Side-chain recognition between a minibinder and a mannose-6-phosphate isomerase domain protein

The target is a mannose-6-phosphate isomerase type II C-terminal domain-containing protein from the bacterial candidate phyla. Its site includes a strand and turn near the N-terminus, rich in charged side chains, and the binder is a helical protein of 84 residues. Every structure and binding effect described here is a computed estimate, not a measurement.

Target sequence: MTGKQKFSKKVDNIPYARRVEKPWGWEIHWVPDDKPYMGKILHINTGHRFSLQYHDKKLESWFLMHGRAKIIWDNEEGNLEETEMKPGFGYSVDLKQRHRIYGITDCDIVEVSMSEVGTTYRLEDDYSRTGRNEDAKERELRNKHSLRSSPAMRGAGLRGKV

Starting binder, the initial parent sequence: VEKIPYDPRNPLGTLRRLRRQLEELVEEGASPREIEDVRQDILQALRRMAEAGDPEAKRAFMILVDEDMTDEEFIRFLREYLAR

Here is the predicted structure of the unmutated complex.
Amino acid sequence: MTGKQKFSKKVDNIPYARRVEKPWGWEIHWVPDDKPYMGKILHINTGHRFSLQYHDKKLESWFLMHGRAKIIWDNEEGNLEETEMKPGFGYSVDLKQRHRIYGITDCDIVEVSMSEVGTTYRLEDDYSRTGRNEDAKERELRNKHSLRSSPAMRGAGLRGKV
Amino acid sequence: VEKIPYDPRNPLGTLRRLRRQLEELVEEGASPREIEDVRQDILQALRRMAEAGDPEAKRAFMILVDEDMTDEEFIRFLREYLAR
């Protein structure tokens, strides 16, 4: 070897970015998928939003970089509420907490998360051409989990407390 | 999988090459990541065409970007788009 110190089998100094097109904008995945964590930039176009969803094992947090955006997510009572993101603050999503982000303007949001683990359950998707029956089935399953935590939210659909 | 670069002077030719690549990967039973990467290349080409003022490319992008579209549906639509 020409004097280079080797620290691991995967040492390279090549910059990484993978662009993923979405109906609501795009993502830049800036962490390779062989890491135990993930980093993304979510670009959300004005008036667009990603699917209403939750994860059973993947924790994630968001930080607003540019523009204005609001989070639609479960509150402690298991009801969806809206929170406009403030610059300079992080917003963290718990397991099984429903969430989506809406672009008030074109916006850029840093997402950090665990690597892809478990399942993402999509409940509503503005852009699905076929109107996915699988999302309806997953909604029913999620409602069973919500019922354990709210005496006020028995049998209610997506408004059950998680 | 070979990276097919976008040619702004021949965007339809780029799409035809990418469509052929996608068809081959699906027929060969390539990994989901390899297939998804080519679908992303096609979407990115359509976005560039739409940004250059092609309204039919914008329409095609919005249909093909559906995350639940199967590989067969994607290929079928792309074939129809390119045949016009």

Consider R33S+V65K+E67Q+M69A, which is predicted to hurt binding severely. In the parent sequence, binder R33 forms a salt bridge with target D33, binder E67 pairs with target K22 and R122, and binder V65 rests against target E21, K22 and P23. Binder M69 is peripheral. The variant has no reliable docked structure, so lost charge pairs and a lysine placed near target K22 are only possible causes.

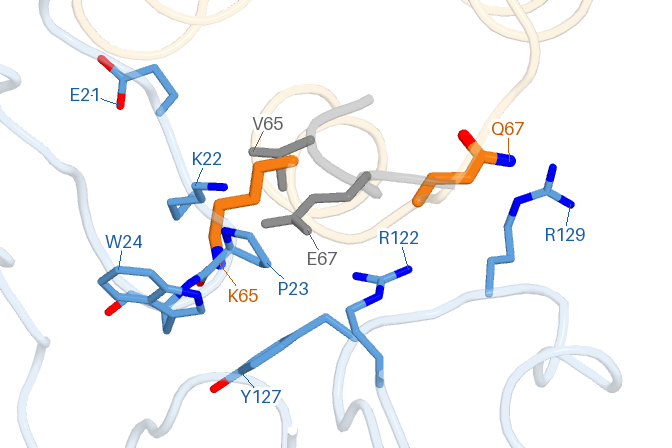
E67Q and V65K overlaid on the parent pose near target E21, K22, P23 and R122, with old side chains gray, new ones orange and target residues blue. Only one of the repeated predictions is pictured each time, with dashes for its possible hydrogen bonds; the description keeps to bonds found in a majority of the models.

As a result of F77L, predicted affinity increases. Neither side chain at this position in the binder's fourth helix holds a steady contact with the target. The binder shifts, however, and its R47 gains a hydrogen bond to the backbone of target K22. The smaller residue may act indirectly, through helix packing. The swap is carried forward.

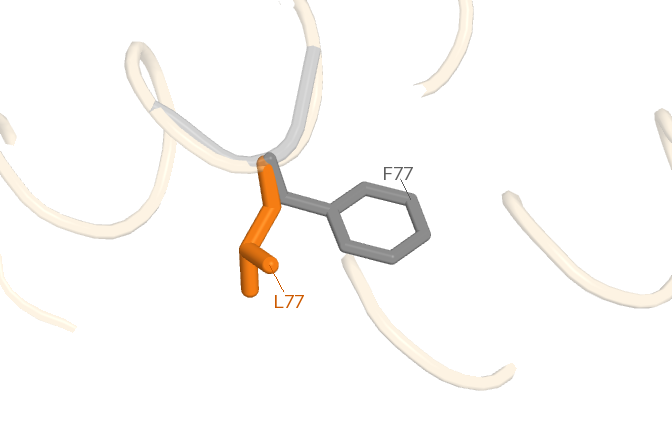
F77L, with the old binder overlaid on the new pose and no target residue near enough to draw.

As for V65F, the binder is predicted to end up binding far worse. Valine in the binder's third helix fits against target E21, K22 and P23, whereas phenylalanine leaves the model unable to place the binder with confidence. This single swap suggests that the spot has little room for an aromatic ring.

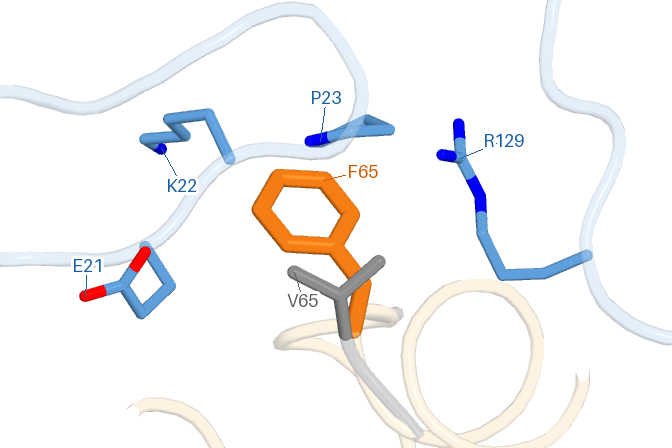
V65F overlaid on the parent pose beside target E21, K22, P23 and R129.

The affinity of R33L+Q40V+Q44R+V65N is estimated to be far below that of the parent sequence. Binder Q40 and Q44 hydrogen-bond to the backbone of target E21 and R19, respectively. Valine cannot make such a side-chain bond, arginine brings like charge toward target R19, and leucine cannot pair with target D33. Binder position 65 also turns polar. No dependable pose emerges to separate these effects.

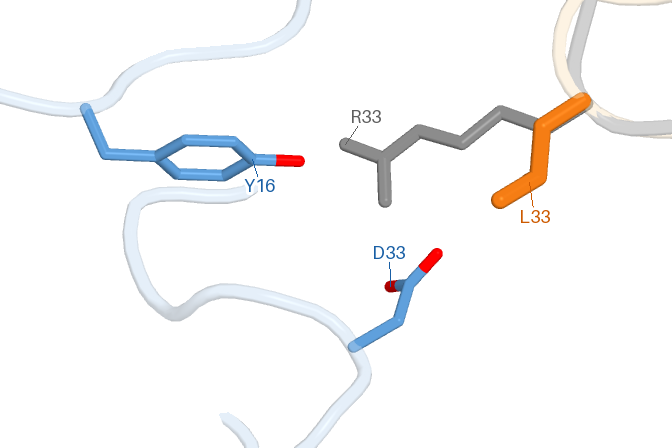
R33L overlaid on the parent pose near target Y16 and D33.

Against the target, E27A+E36D+E80A makes for a better binder in the prediction. Binder E36 only grazes target R18, but the shorter aspartate forms a salt bridge with it. Binder A80 settles against E138 and R142 on a target helix, where glutamate had no stable contact and may have been repelled by E138. Binder position 27 stays outside the interface. The pose shifts, bringing binder I63 against target K137 and E140. All three swaps enter the parent sequence.

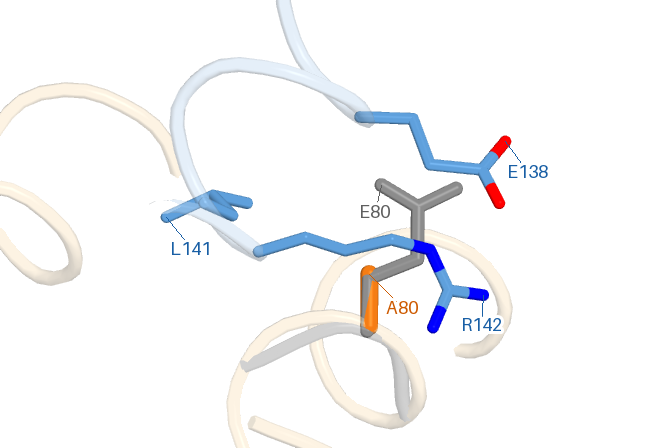
E80A beside target E138, L141 and R142, with the old binder overlaid on the new pose.

Introduced into the binder, L43N+F61D+E73W+A80Q gives a severely compromised predicted affinity. Binder L43 and F61 both lie against target E21, so the swaps replace its nonpolar cover with polar groups, one of like charge. Binder E73 and A80, which touch the target helix, both become larger. Any of these changes could explain why no credible pose is found.

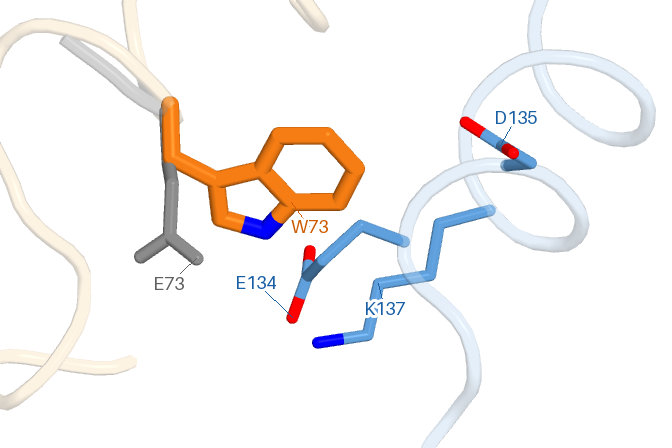
E73W overlaid on the parent pose near target E134, D135 and K137.

Consider D36E+E51D+M69L+A80E, which is expected to weaken binding. Binder position 36 keeps its salt bridge with target R18, and positions 51 and 69 have no lasting contact before or after. Glutamate at binder position 80 gives up the packing against target E138 and R142, and binder I63 leaves the same helix as the pose moves. This fits a preference for a small residue at 80, without proving it.

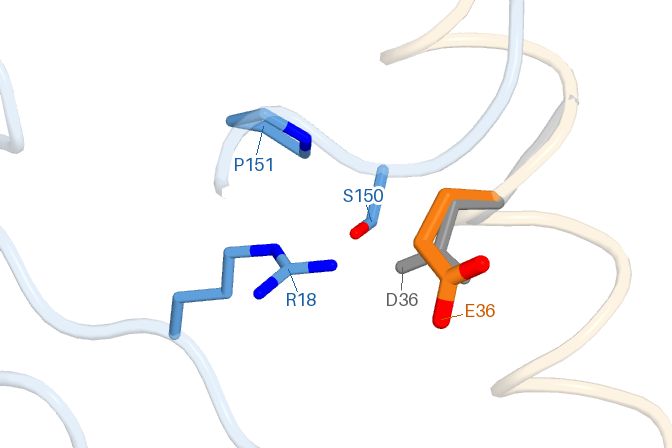
D36E near target R18, S150 and P151, with the old binder overlaid on the new pose.

As a result of R47S+E56L+E73K+Y81L, modelled affinity decreases. Binder R47 pairs with target E21, hydrogen-bonds to the backbone of target K22 and G25, and lies against target W26. Serine reaches none of them. Binder position 56 trades target K144 for L141, while positions 73 and 81 still touch target E134 and L141. The missing arginine is the likeliest cause, outweighing any relief of repulsion at target E134.

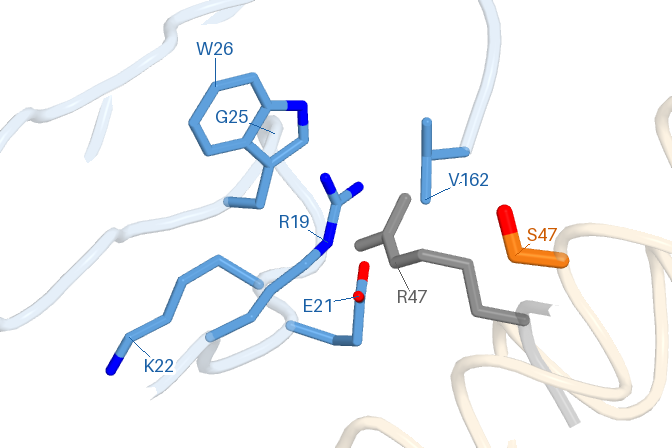
R47S beside target E21, K22, G25 and W26.

As for E56S+V65A+L77I, the model has the binder binding worse. Alanine at binder position 65 retains target P23 but loses E21 and K22. Binder L77, which by now nestles against target K137, E138 and L141, loses that seat as isoleucine, and binder S56 no longer reaches target K144. New contacts in the shifted pose apparently do not compensate.

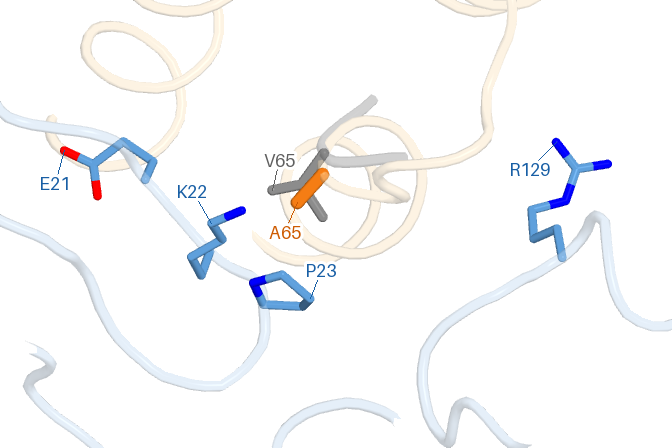
V65A beside target E21, K22, P23 and R129.

The M69L variant's affinity is estimated to be close to that of the parent sequence. Methionine in this binder loop has no steady partner, and leucine merely brushes target E134. Elsewhere, binder R76 gains a contact with target E138 while binder I63 loses one with target E140. Methionine stays, and the result suggests that M69L contributed little to the decline of D36E+E51D+M69L+A80E.

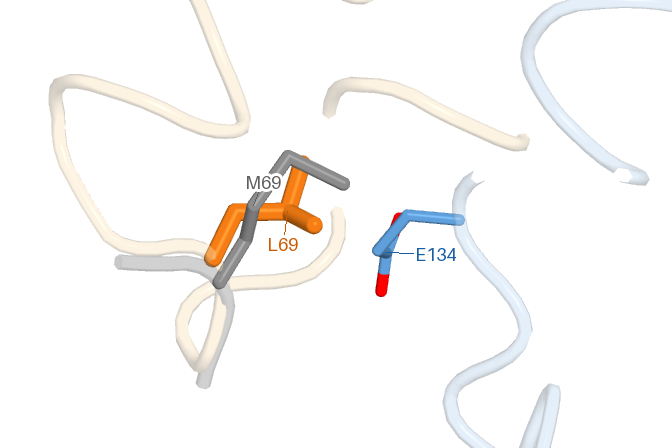
M69L near target E134.

Against the target, Q44L+R47Q+E73N is predicted to make a worse binder. Binder L44 still touches target E21 but loses the hydrogen bond to the backbone of target R19. Binder Q47, shorter than arginine and uncharged, keeps none of its contacts, while binder N73 remains against target E134. Position 47 again appears to need both reach and charge, although the swap is not isolated.

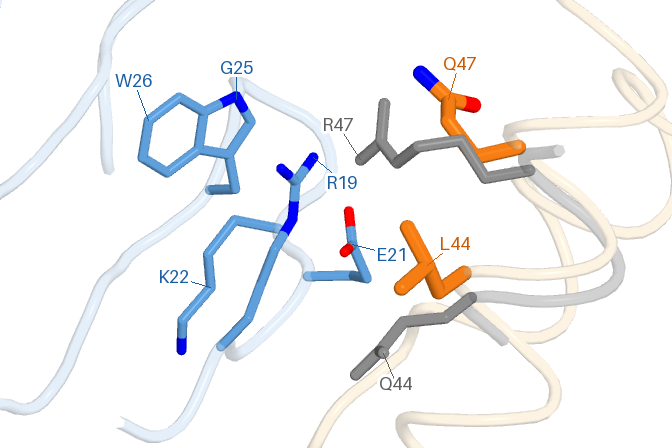
R47Q and Q44L beside target R19, E21, K22, G25 and W26.

Introduced into the binder, E24S+E51N+D68E+L78F improves the computed affinity. Only binder position 51 gains a direct contact, a hydrogen bond to the backbone of V162 at the end of the target chain. An amide can donate this bond, whereas glutamate ordinarily cannot. Binder R47 also bonds to target V162, and binder K58 engages target M153 and L158. Holding this tail plausibly explains the gain, though the other swaps may contribute. All four are carried forward.

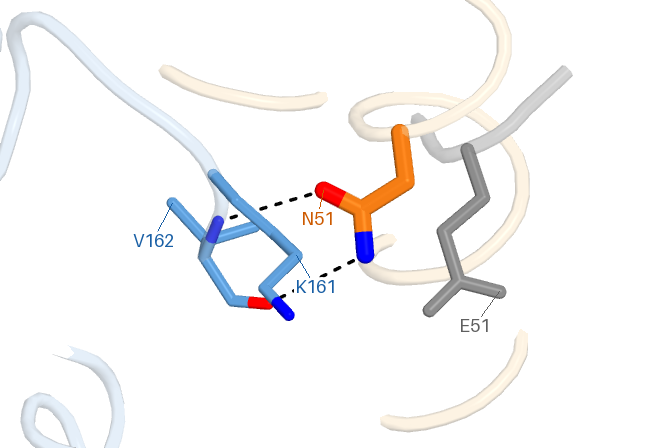
E51N beside target K161 and V162.

Consider D37G+R76N+Y81R, which is predicted to hurt binding. Binder D37 pairs with target R18, binder R76 forms salt bridges with target D135 and E138, and binder Y81 lies on target L141. None of the replacements maintains a contact, and the binder shifts. Charge pairing and nonpolar packing are lost together, so their shares are unknown.

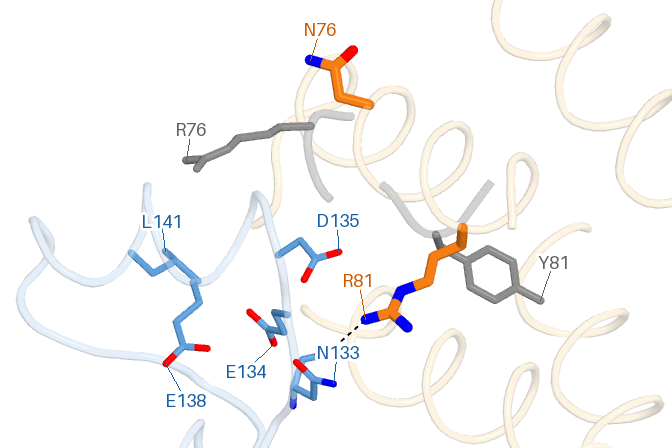
R76N and Y81R near target E134, D135, E138 and L141.

As a result of R33Y+A50Y+D66S, expected affinity falls sharply. Binder Y33 hydrogen-bonds to target Y16 and touches R18 and D33, but gives up the salt bridge. Binder positions 50 and 66 lose only glancing contacts. Perhaps more important, binder R47 loses its hold on target K22, G25 and W26. A bulky tyrosine one helical turn away, at 50, could be disturbing it.

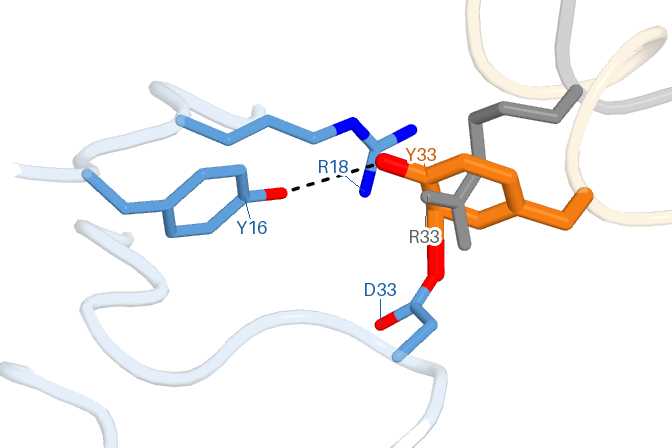
R33Y beside target Y16, R18 and D33.

As for Q44A+N51A+M62A+D66N, predicted binding ends up much worse. The alanines strip away binder Q44's packing on target R19 and most of that on E21, binder N51's bond to target V162, and binder M62's contact with target P23 and L158. Binder R47 also releases target V162. A new contact between binder N66 and target R129 seems a poor exchange for this grip on turn and tail.

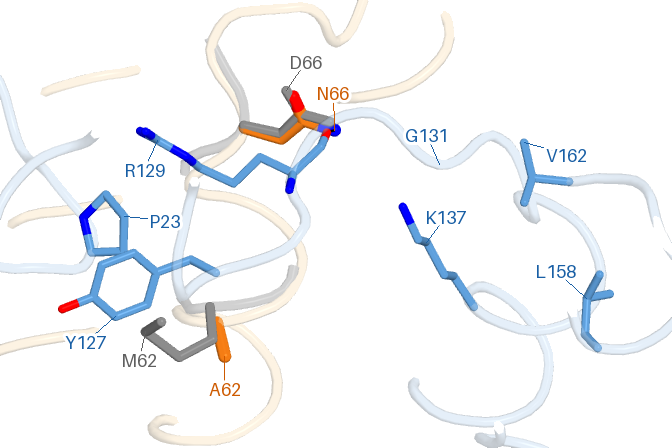
M62A and D66N near target P23, R129, L158 and V162.

The F61L variant's affinity is estimated to be far lower than that of the parent sequence. Binder F61 touches both target E21 and V162, while leucine holds neither. Binder R47 and N51 also lose their bonds to target V162. Since the swap is made alone, it suggests that the ring supports the surrounding polar contacts in a way a smaller hydrophobic group cannot.

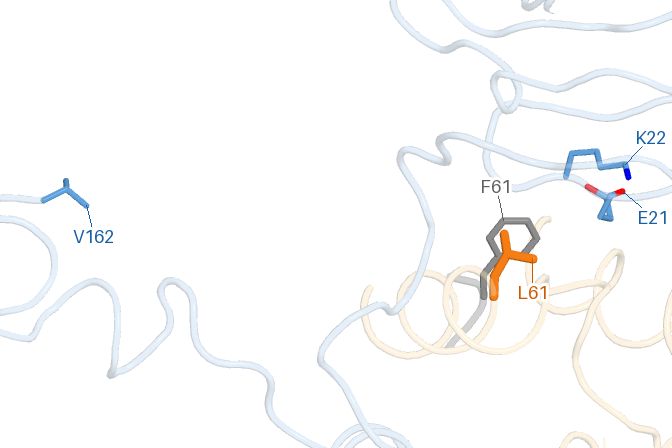
F61L beside target E21, K22 and V162.

Against the target, A50N+M69D+Y81W makes for a weaker binder in the model. Binder D69 gains a salt bridge with target K137, as does binder D66, but it also approaches the like charge of target E134. Binder W81 stays on target L141. Binder N50 loses alanine's light touch on target V162, and binder N51 and K58 lose contacts with the tail, which may outweigh the new charge pairs.

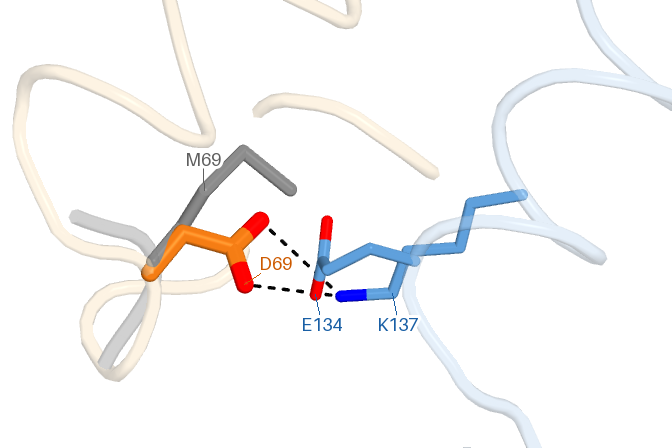
M69D near target E134 and K137.

The best design overall is the starting binder with E24S+E27A+E36D+E51N+D68E+F77L+L78F+E80A. It is predicted to bind far better than the start, through a confidently modelled interface.

Final sequence: VEKIPYDPRNPLGTLRRLRRQLESLVAEGASPREIDDVRQDILQALRRMANAGDPEAKRAFMILVDEEMTDEEFIRLFRAYLAR

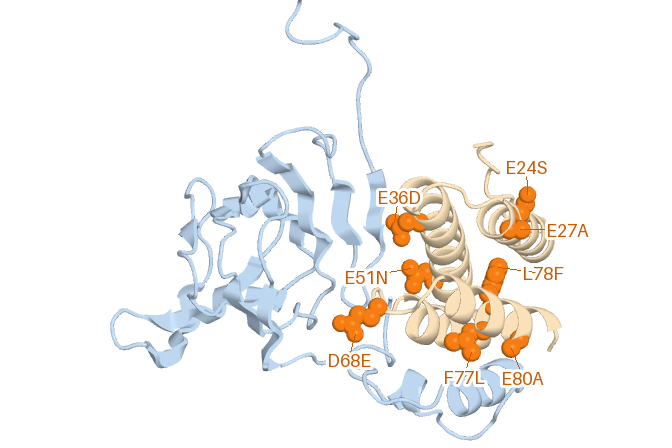
The final complex, with the target pale blue, the binder pale orange and side chains that differ from the start as orange spheres.

The predictions favor a binder that holds the target's strand and turn together with its helix and tail. Around target E21 to P23, the firmest evidence supports an aromatic phenylalanine at binder position 61 and a compact valine at 65. Grouped swaps also point to a long, positive arginine at 47, nonpolar L43 and M62, and glutamines at 40 and 44. Charge pairs flank this center, with binder D36 and D37 facing target R18, binder R33 facing target D33, and binder E67 facing target K22 and R122.

On the target helix, the models favor binder R76 against the acidic residues, a small alanine at 80, and nonpolar packing from I63, L77 and Y81. On the tail, they favor a hydrogen-bond donor at binder position 51, supported by R47 and K58. The changes to avoid are a bulky residue at binder position 65, a smaller one at 61 and, less certainly, a shorter one at 47, a larger one at 50 or 80, or any new salt bridge that comes at the expense of the tail contacts.